Interviewer: The target is a bacterial methyltransferase: MKTSIVGGEFKNRSLVSPKTNEVRPLSSRVRKSLMDIVGSRVIECTLLDLFAGIGSVSIEFLSRGAKSVISVEKNPKIASFLKKNLENFNLLNRCTILNYSVEKFLLNCHDIKFDIIYMDPPFSYDLEKLLQIFSNFEGYHKKSMFILHHFFKYKPKEKLGYWKMLDSRTYSSNSITFYAPEDSIDD

The starting minibinder is: MTIEFKLFGKSVKIEPFRRDDGDLSILVIVIDDGDDDEEDARRIFRWVSELLDVRDPSEFERLLRR

Predicted complex (target, then binder):
Amino acid sequence: MKTSIVGGEFKNRSLVSPKTNEVRPLSSRVRKSLMDIVGSRVIECTLLDLFAGIGSVSIEFLSRGAKSVISVEKNPKIASFLKKNLENFNLLNRCTILNYSVEKFLLNCHDIKFDIIYMDPPFSYDLEKLLQIFSNFEGYHKKSMFILHHFFKYKPKEKLGYWKMLDSRTYSSNSITFYAPEDSIDD
Amino acid sequence: MTIEFKLFGKSVKIEPFRRDDGDLSILVIVIDDGDDDEEDARRIFRWVSELLDVRDPSEFERLLRR
């Protein structure tokens, strides 16, 4: 199955992917729904794409007007496909690839603030441990949004540190859960 | 072009990208994924955050020499 960009400047363009099962890009239907919910928040946003894979979400955001992306991908082979896709789309100047562990990034990099943080770990990942680490991550501001993709049977907590669940949507076996910081509530 | 150096005992590789307007962007950062002293890891990422803010090639060269 080909992975294609759903909307924006690069609508219908395909990504290059490895021939293996190492990469499971978000389906076009789920990615479309994600972007519909994100809405105008995409415009000029700074995105952190955790477990970026071949870049389907990173490029979807850039296609729809994101300002810049940091894409974190530990696997150097997969990161090379991400780089190739950015080259093919002429997006090298708007995305930085960080070939590094997501967990170590979250533990150690607190000085950069992101408008939107997207996290899509493999379903075999220890999500409870990962979210506990994320709950201490300070790379956000009061208007940031955290978006988690997970298996539909996993039930994320209503609160993750200072993040509070706003919504959760399920698409077959996939769920997308949205969080905002507690201090984002308009006073 | 790939630039490789050591920062707090860890190998760091960066690939800068020259924008059409002459400013600099950083395309790829690779950091050795070995066991870290937690304080050294924080120092590395403080440096990374400074690197990502650089647009002027002369500032980039100064940051590399630190």

Where do they meet?

Designer: The binder's third strand pairs with the target strand running through Ile97 and Asn99, while its helix lies against target Leu98, Tyr100, Phe105 and Asn108. All structures and effects here are computed, by comparing predicted interfaces, and none is measured. Each mutant is built on and compared with the template, the best design so far.

Interviewer: In the binder, Ile31 rests on target Tyr100, Ala41 sits against Asn108, and Arg42 grazes Asn108. Is binding lost with Ile31Phe/Ala41Val/Arg42Lys?

Designer: Yes, predicted binding declines sharply. No reliable pose emerges. Extra bulk at 31 or 41 may crowd the interface, but the edits can't be separated.

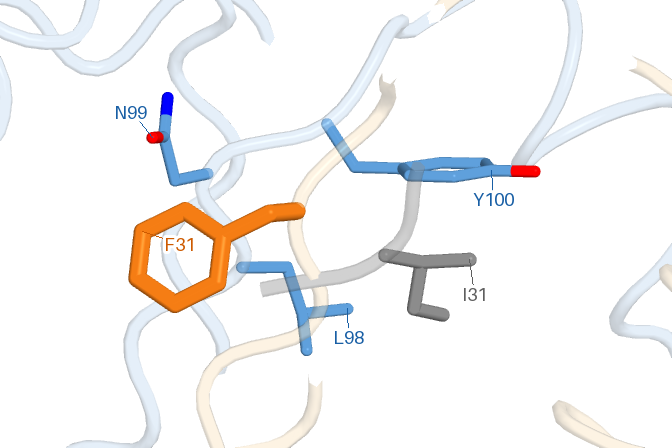
Ile31Phe near target Leu98, Asn99 and Tyr100, with the old side chain gray, the new one orange and target residues blue. In every panel, a dashed line is a polar contact in that particular model; only those that persist from model to model count as bonds in the text.

Interviewer: Binder Asp32 brushes target Tyr100, Glu38 brushes Asn108, and Leu52 lies on Thr96. If I introduce Asp32Gln/Glu38Asp/Leu52Arg, does binding go down?

Designer: No, it's predicted to go up, and this becomes the template. Gln32 pairs backbones with target Asn99, rests on Tyr100 and hydrogen-bonds to Ser101's backbone. Asp38 forms a salt bridge with Lys104 and a hydrogen bond with Asn108. Arg52 hydrogen-bonds to Ser68 and Thr96 and leans on Ile70. The pose shifts, costing binder Glu15 its salt bridge to target Lys83. The new polar contacts probably outweigh that, though no single edit can take credit.

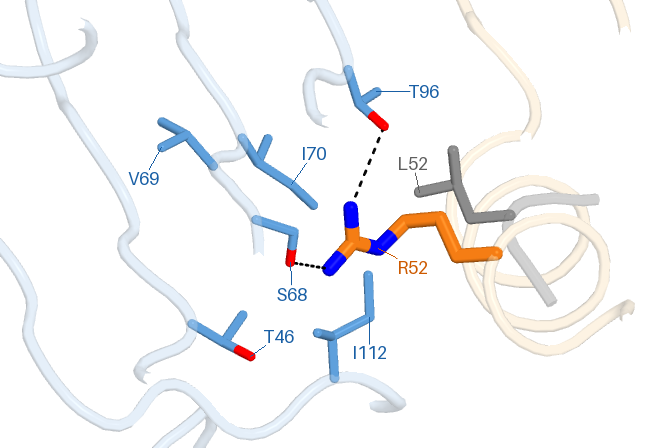
Leu52Arg beside target Ser68, Ile70 and Thr96.

Interviewer: Binder Phe17 lies against target Asn93, Ile31 now against Asn99, and Arg55 near the similarly charged Lys67. Give me a call on Phe17Asn/Ile31Glu/Arg55Gly: keep, cut, or indifferent?

Designer: Cut; predicted binding is much worse, with no dependable pose. Making two nonpolar strand residues polar may cost more than relieving the charge repulsion gains.

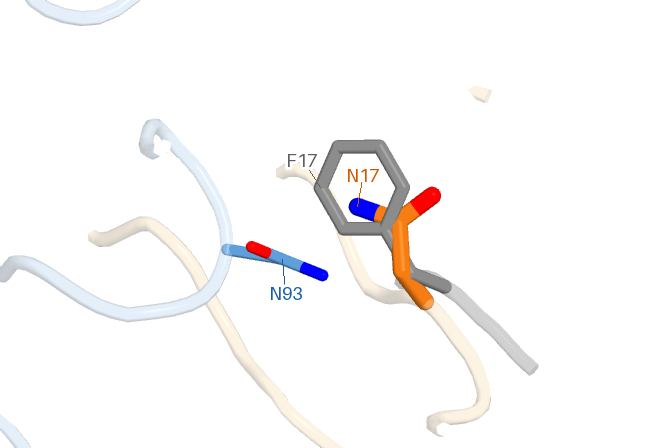
Phe17Asn beside target Asn93.

Interviewer: Binder Val28 touches target Thr96 and pairs with Ile97, Asp38 holds Lys104 and Asn108, and Arg52 bonds to Ser68 and Thr96. Does Val28Ile/Asp38Arg/Arg52Gln make the binder stick better?

Designer: No, it makes modelled binding far worse. Ile28 preserves valine's contacts, but Arg38 loses the salt bridge and only skims Asn108, while Gln52 keeps Thr96 and Ile70 and loses Ser68. A positive charge near target Lys104 is a plausible culprit.

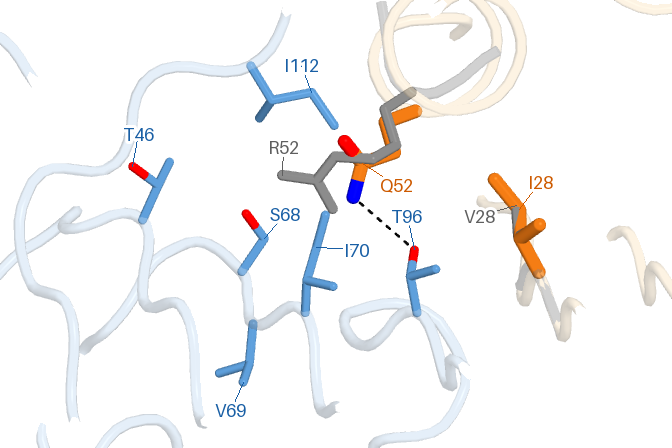
Arg52Gln and Val28Ile, with target Ser68, Ile70 and Thr96.

Interviewer: Binder Ser49 hydrogen-bonds to the backbone of target Asp111 and touches Ile112. Is binding lost with Ser49Ala?

Designer: Yes, computed binding declines. Alanine sits against both residues but has no hydroxyl, so the missing hydrogen bond is a likely cause.

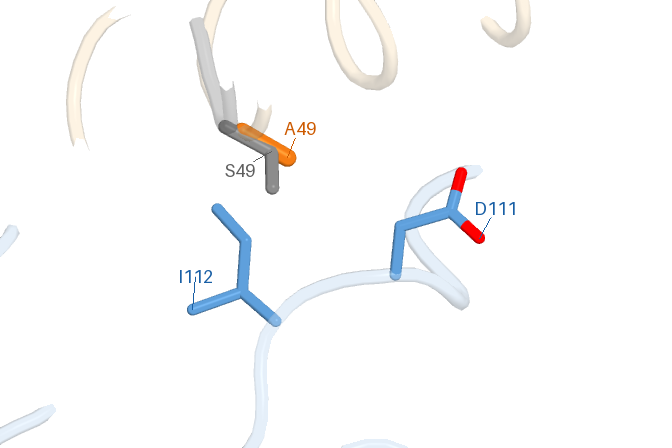
Ser49Ala beside target Asp111 and Ile112.

Interviewer: Binder Gln32 contacts target Asn99, Tyr100 and Ser101. If I introduce Gln32Trp, does binding go down?

Designer: Yes, it drops steeply in the prediction, which finds no convincing pose. A bulky indole probably can't fit where the slender, polar glutamine does.

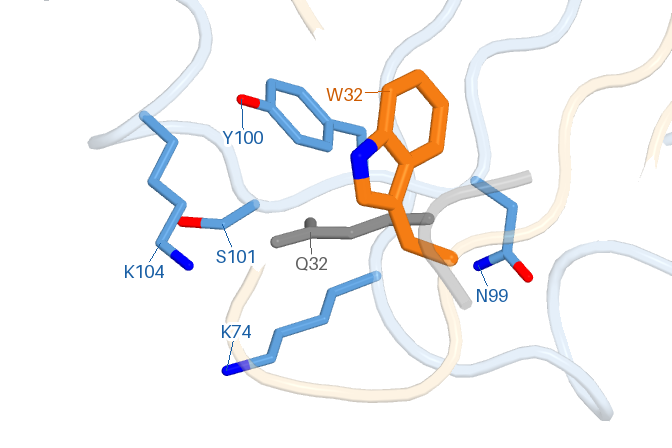
Gln32Trp near target Asn99, Tyr100 and Ser101.

Interviewer: Binder Phe17 rests on target Asn93, Ile26 grazes it, and Ile44 grazes Tyr100. Your call on Phe17Val/Ile26Gly/Ile44Val?

Designer: Cut; predicted binding worsens greatly, and the pose is uncertain. Every edit removes nonpolar bulk, and glycine favors strands poorly, so the binder's own fold may suffer.

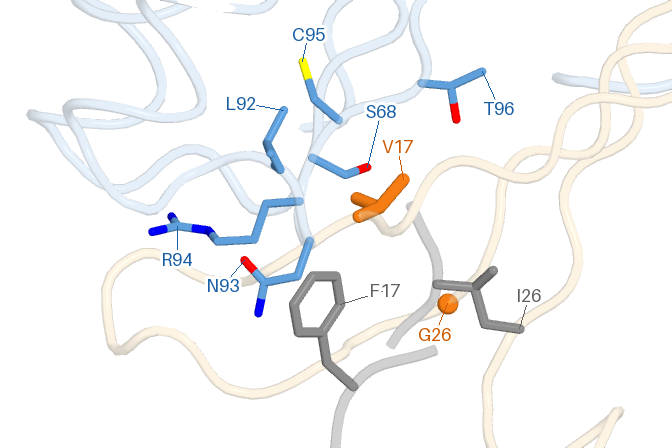
Phe17Val and Ile26Gly laid onto the template's pose, near target Leu92, Asn93 and Thr96.

Interviewer: Take binder Phe17 alone, against target Asn93. Does Phe17Leu improve binding?

Designer: No, it makes predicted binding worse. Leucine reaches both Leu92 and Asn93, yet binder Ile31 slips off target Asn99. The flat ring may seat the binder's sheet better, although the local contacts don't explain the loss.

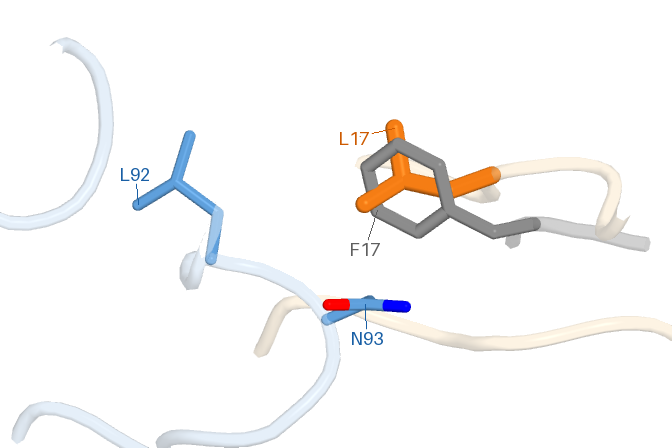
Phe17Leu beside target Leu92 and Asn93.

Interviewer: Binder Val28 sits on target Thr96 and pairs with Ile97. Is binding lost with Val28Ile by itself?

Designer: No, the prediction shows a gain, making this the template. Ile28 has the same partners, and binder Ser49 even loses its hydrogen bond, so the contacts don't account for it. Perhaps the extra methyl fills space while still suiting a strand. The earlier loss with Val28Ile/Asp38Arg/Arg52Gln now points to the other two edits.

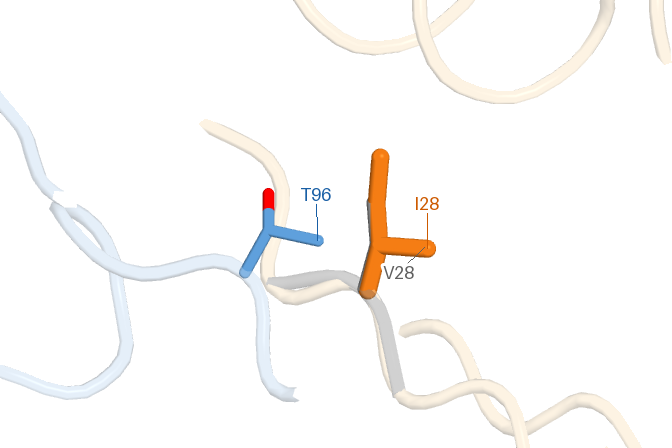
Val28Ile against target Thr96.

Interviewer: Binder Lys10 lies on target Tyr100, Phe17 on Asn93, and Phe45 among Leu98, Tyr100, Phe105, Asn108 and Cys109. With Lys10Asn/Phe17Asp/Phe45Trp, does binding go down?

Designer: Yes, modelled binding drops a long way. Asn10 scarcely reaches Tyr100, and Asp17 has no stable partner. Trp45 picks up Ile70 but gives up Tyr100 and Asn108. Thinner coverage of Tyr100 and Asn93 may be the cost.

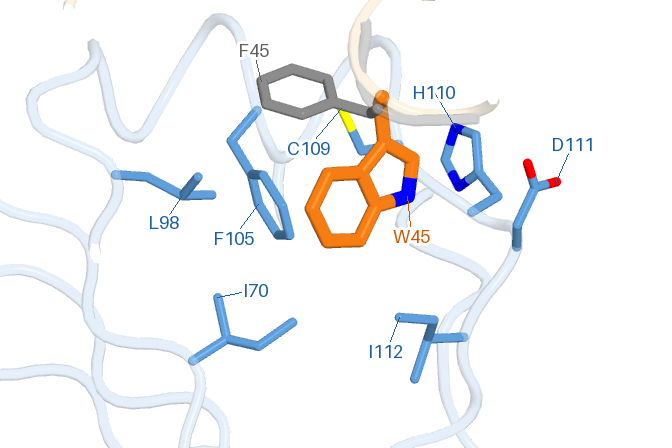
Phe45Trp among target Ile70, Leu98, Phe105 and Cys109.

Interviewer: Binder Ile26 skims target Asn93 and Cys95, Ile31 touches Asn99, and Ala41 touches Asn108. Keep or cut Ile26Thr/Ile31Met/Ala41Gly?

Designer: Cut; computed binding is far worse, without a trustworthy pose. Glycine may loosen the helix and threonine weaken nonpolar packing, but neither is isolated.

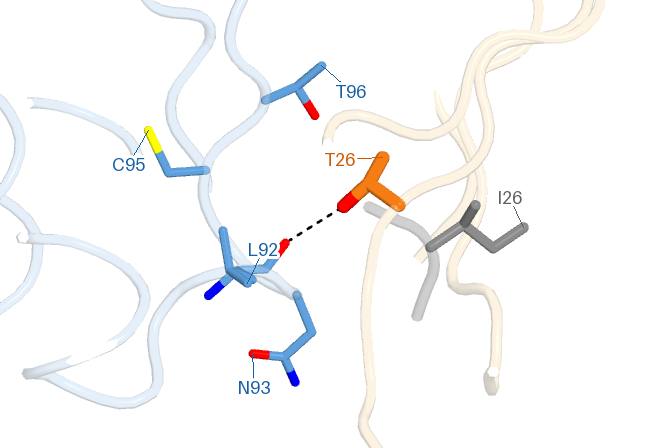
Ile26Thr near target Leu92, Asn93, Cys95 and Thr96.

Interviewer: Binder Glu15 has no lasting target contact in this template. Does Glu15Arg make the binder stick better?

Designer: Yes, it improves predicted binding and becomes the template. Arg15 only brushes target Leu92, but binder Phe17 now settles on Leu92, and Ser49 regains its hydrogen bond to Asp111. The benefit is probably indirect.

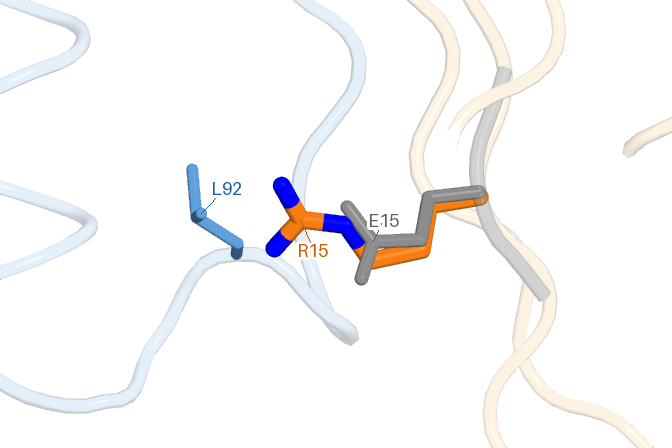
Glu15Arg near target Leu92.

Interviewer: Binder Arg19 has no steady partner, Ser25 touches target Asn93, and Ile31 touches Asn99. Is binding lost with Arg19Tyr/Ser25Glu/Ile31Val?

Designer: Yes, predicted binding declines heavily. Tyr19 and Glu25 both hydrogen-bond to Asn93, and Val31 stays on Asn99, while binder Ser49 loses its packing against target Asp111. Those changes hardly explain so large a fall; added hydrogen bonds needn't help.

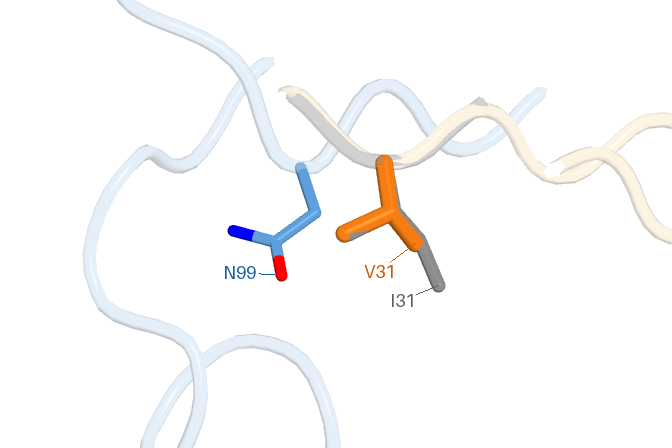
Ile31Val, one of this mutant's edits, beside target Asn99.

Interviewer: Binder Ile29 rests against target Lys83 and Ile97. If I introduce Ile29Leu, does binding go down?

Designer: Yes, it drops in the model. Leucine keeps both partners; elsewhere, binder Ser25 gains a hydrogen bond to target Asn93's backbone and Ser49 packs less against Asp111. Isoleucine branches next to the backbone, which probably suits this pairing strand better.

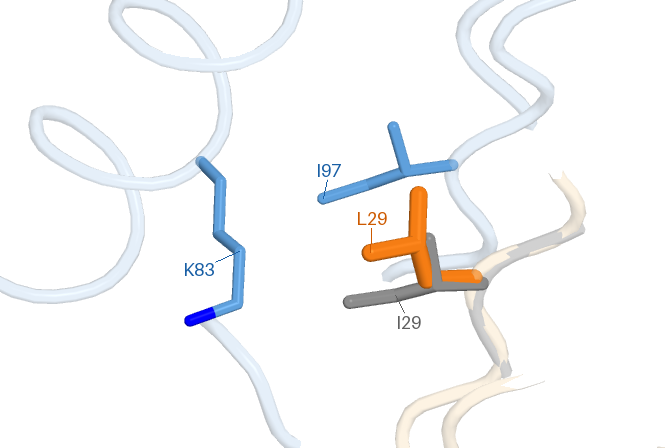
Ile29Leu beside target Lys83 and Ile97.

Interviewer: Back to binder Ile31, on target Asn99. What's your call on Ile31Val alone?

Designer: Indifferent; predicted binding is about flat, so the template keeps isoleucine. Valine still touches Asn99, suggesting the extra methyl is dispensable. That implicates the edits at 19 and 25 in the Arg19Tyr/Ser25Glu/Ile31Val loss.

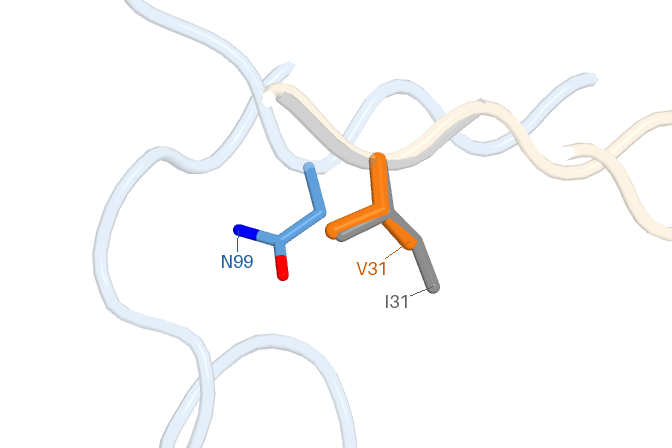
Ile31Val alone, beside target Asn99.

Interviewer: Binder Ile29 contacts target Lys83 and Ile97, Ala41 contacts Asn108, and Phe45 fills the patch around Leu98 and Phe105. Does Ile29Val/Ala41Lys/Phe45Val improve binding?

Designer: No, it makes predicted binding much worse, and no credible pose remains. Valine at 45 probably leaves that patch underfilled, and Lys41 may crowd Asn108, though their shares are unknown.

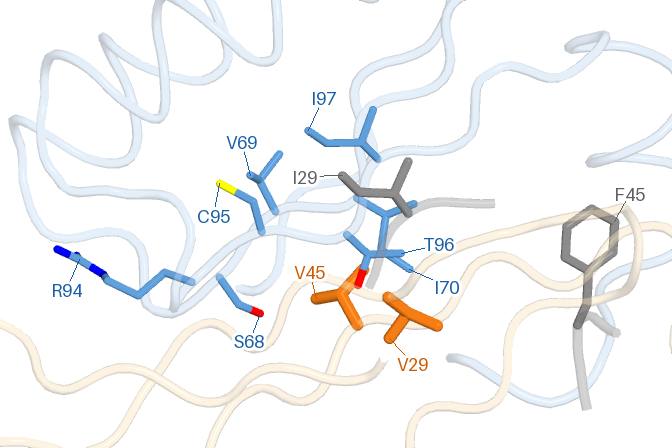
Phe45Val and Ile29Val laid onto the template's pose, near target Ile70, Thr96 and Ile97.

Interviewer: Which design comes out best?

Designer: The one carrying Glu15Arg/Val28Ile/Asp32Gln/Glu38Asp/Leu52Arg. It has a confidently modelled interface and is predicted to bind far better than the start: MTIEFKLFGKSVKIRPFRRDDGDLSILIIVIQDGDDDDEDARRIFRWVSELRDVRDPSEFERLLRR

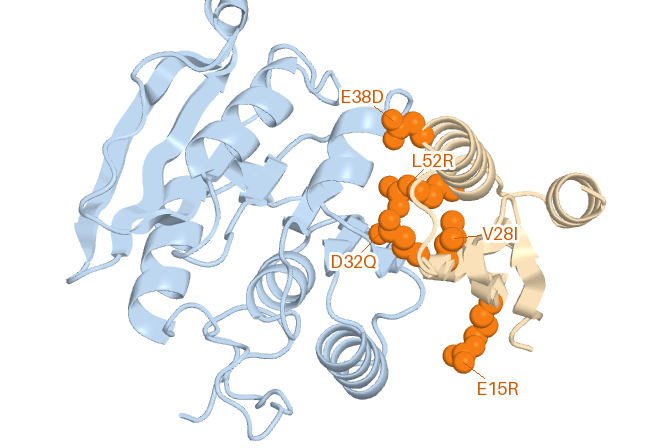
The final complex, with the target pale blue, the binder pale orange and side chains that differ from the start as orange spheres.

Interviewer: What does this target want from a binder?

Designer: The predictions favor a strand whose backbone pairs with target Ile97 and Asn99, through binder positions 28, 30 and 32. They prefer isoleucine at 28 and 29, accept isoleucine or valine at 31, and favor glutamine over tryptophan at 32. Near the target's Leu92 and Asn93 loop, they favor binder Phe17 and Arg15.

On the binder's helix, Phe45 covers the target's largely nonpolar patch at Leu98, Tyr100 and Phe105, with a small Ala41 nearby. Polar residues surround it: Asp38 for target Lys104 and Asn108, Ser49 for Asp111's backbone, and Arg52 for Ser68 and Thr96. The evidence for 38, 41, 45 and 52 comes only from combined edits.

The predictions argue against bulk at 32, leucine at 17 or 29, and removing the hydroxyl at 49. More tentatively, they disfavor positive charge at 38, resizing 41 or 45, and trading the strands' nonpolar residues for polar ones or glycine.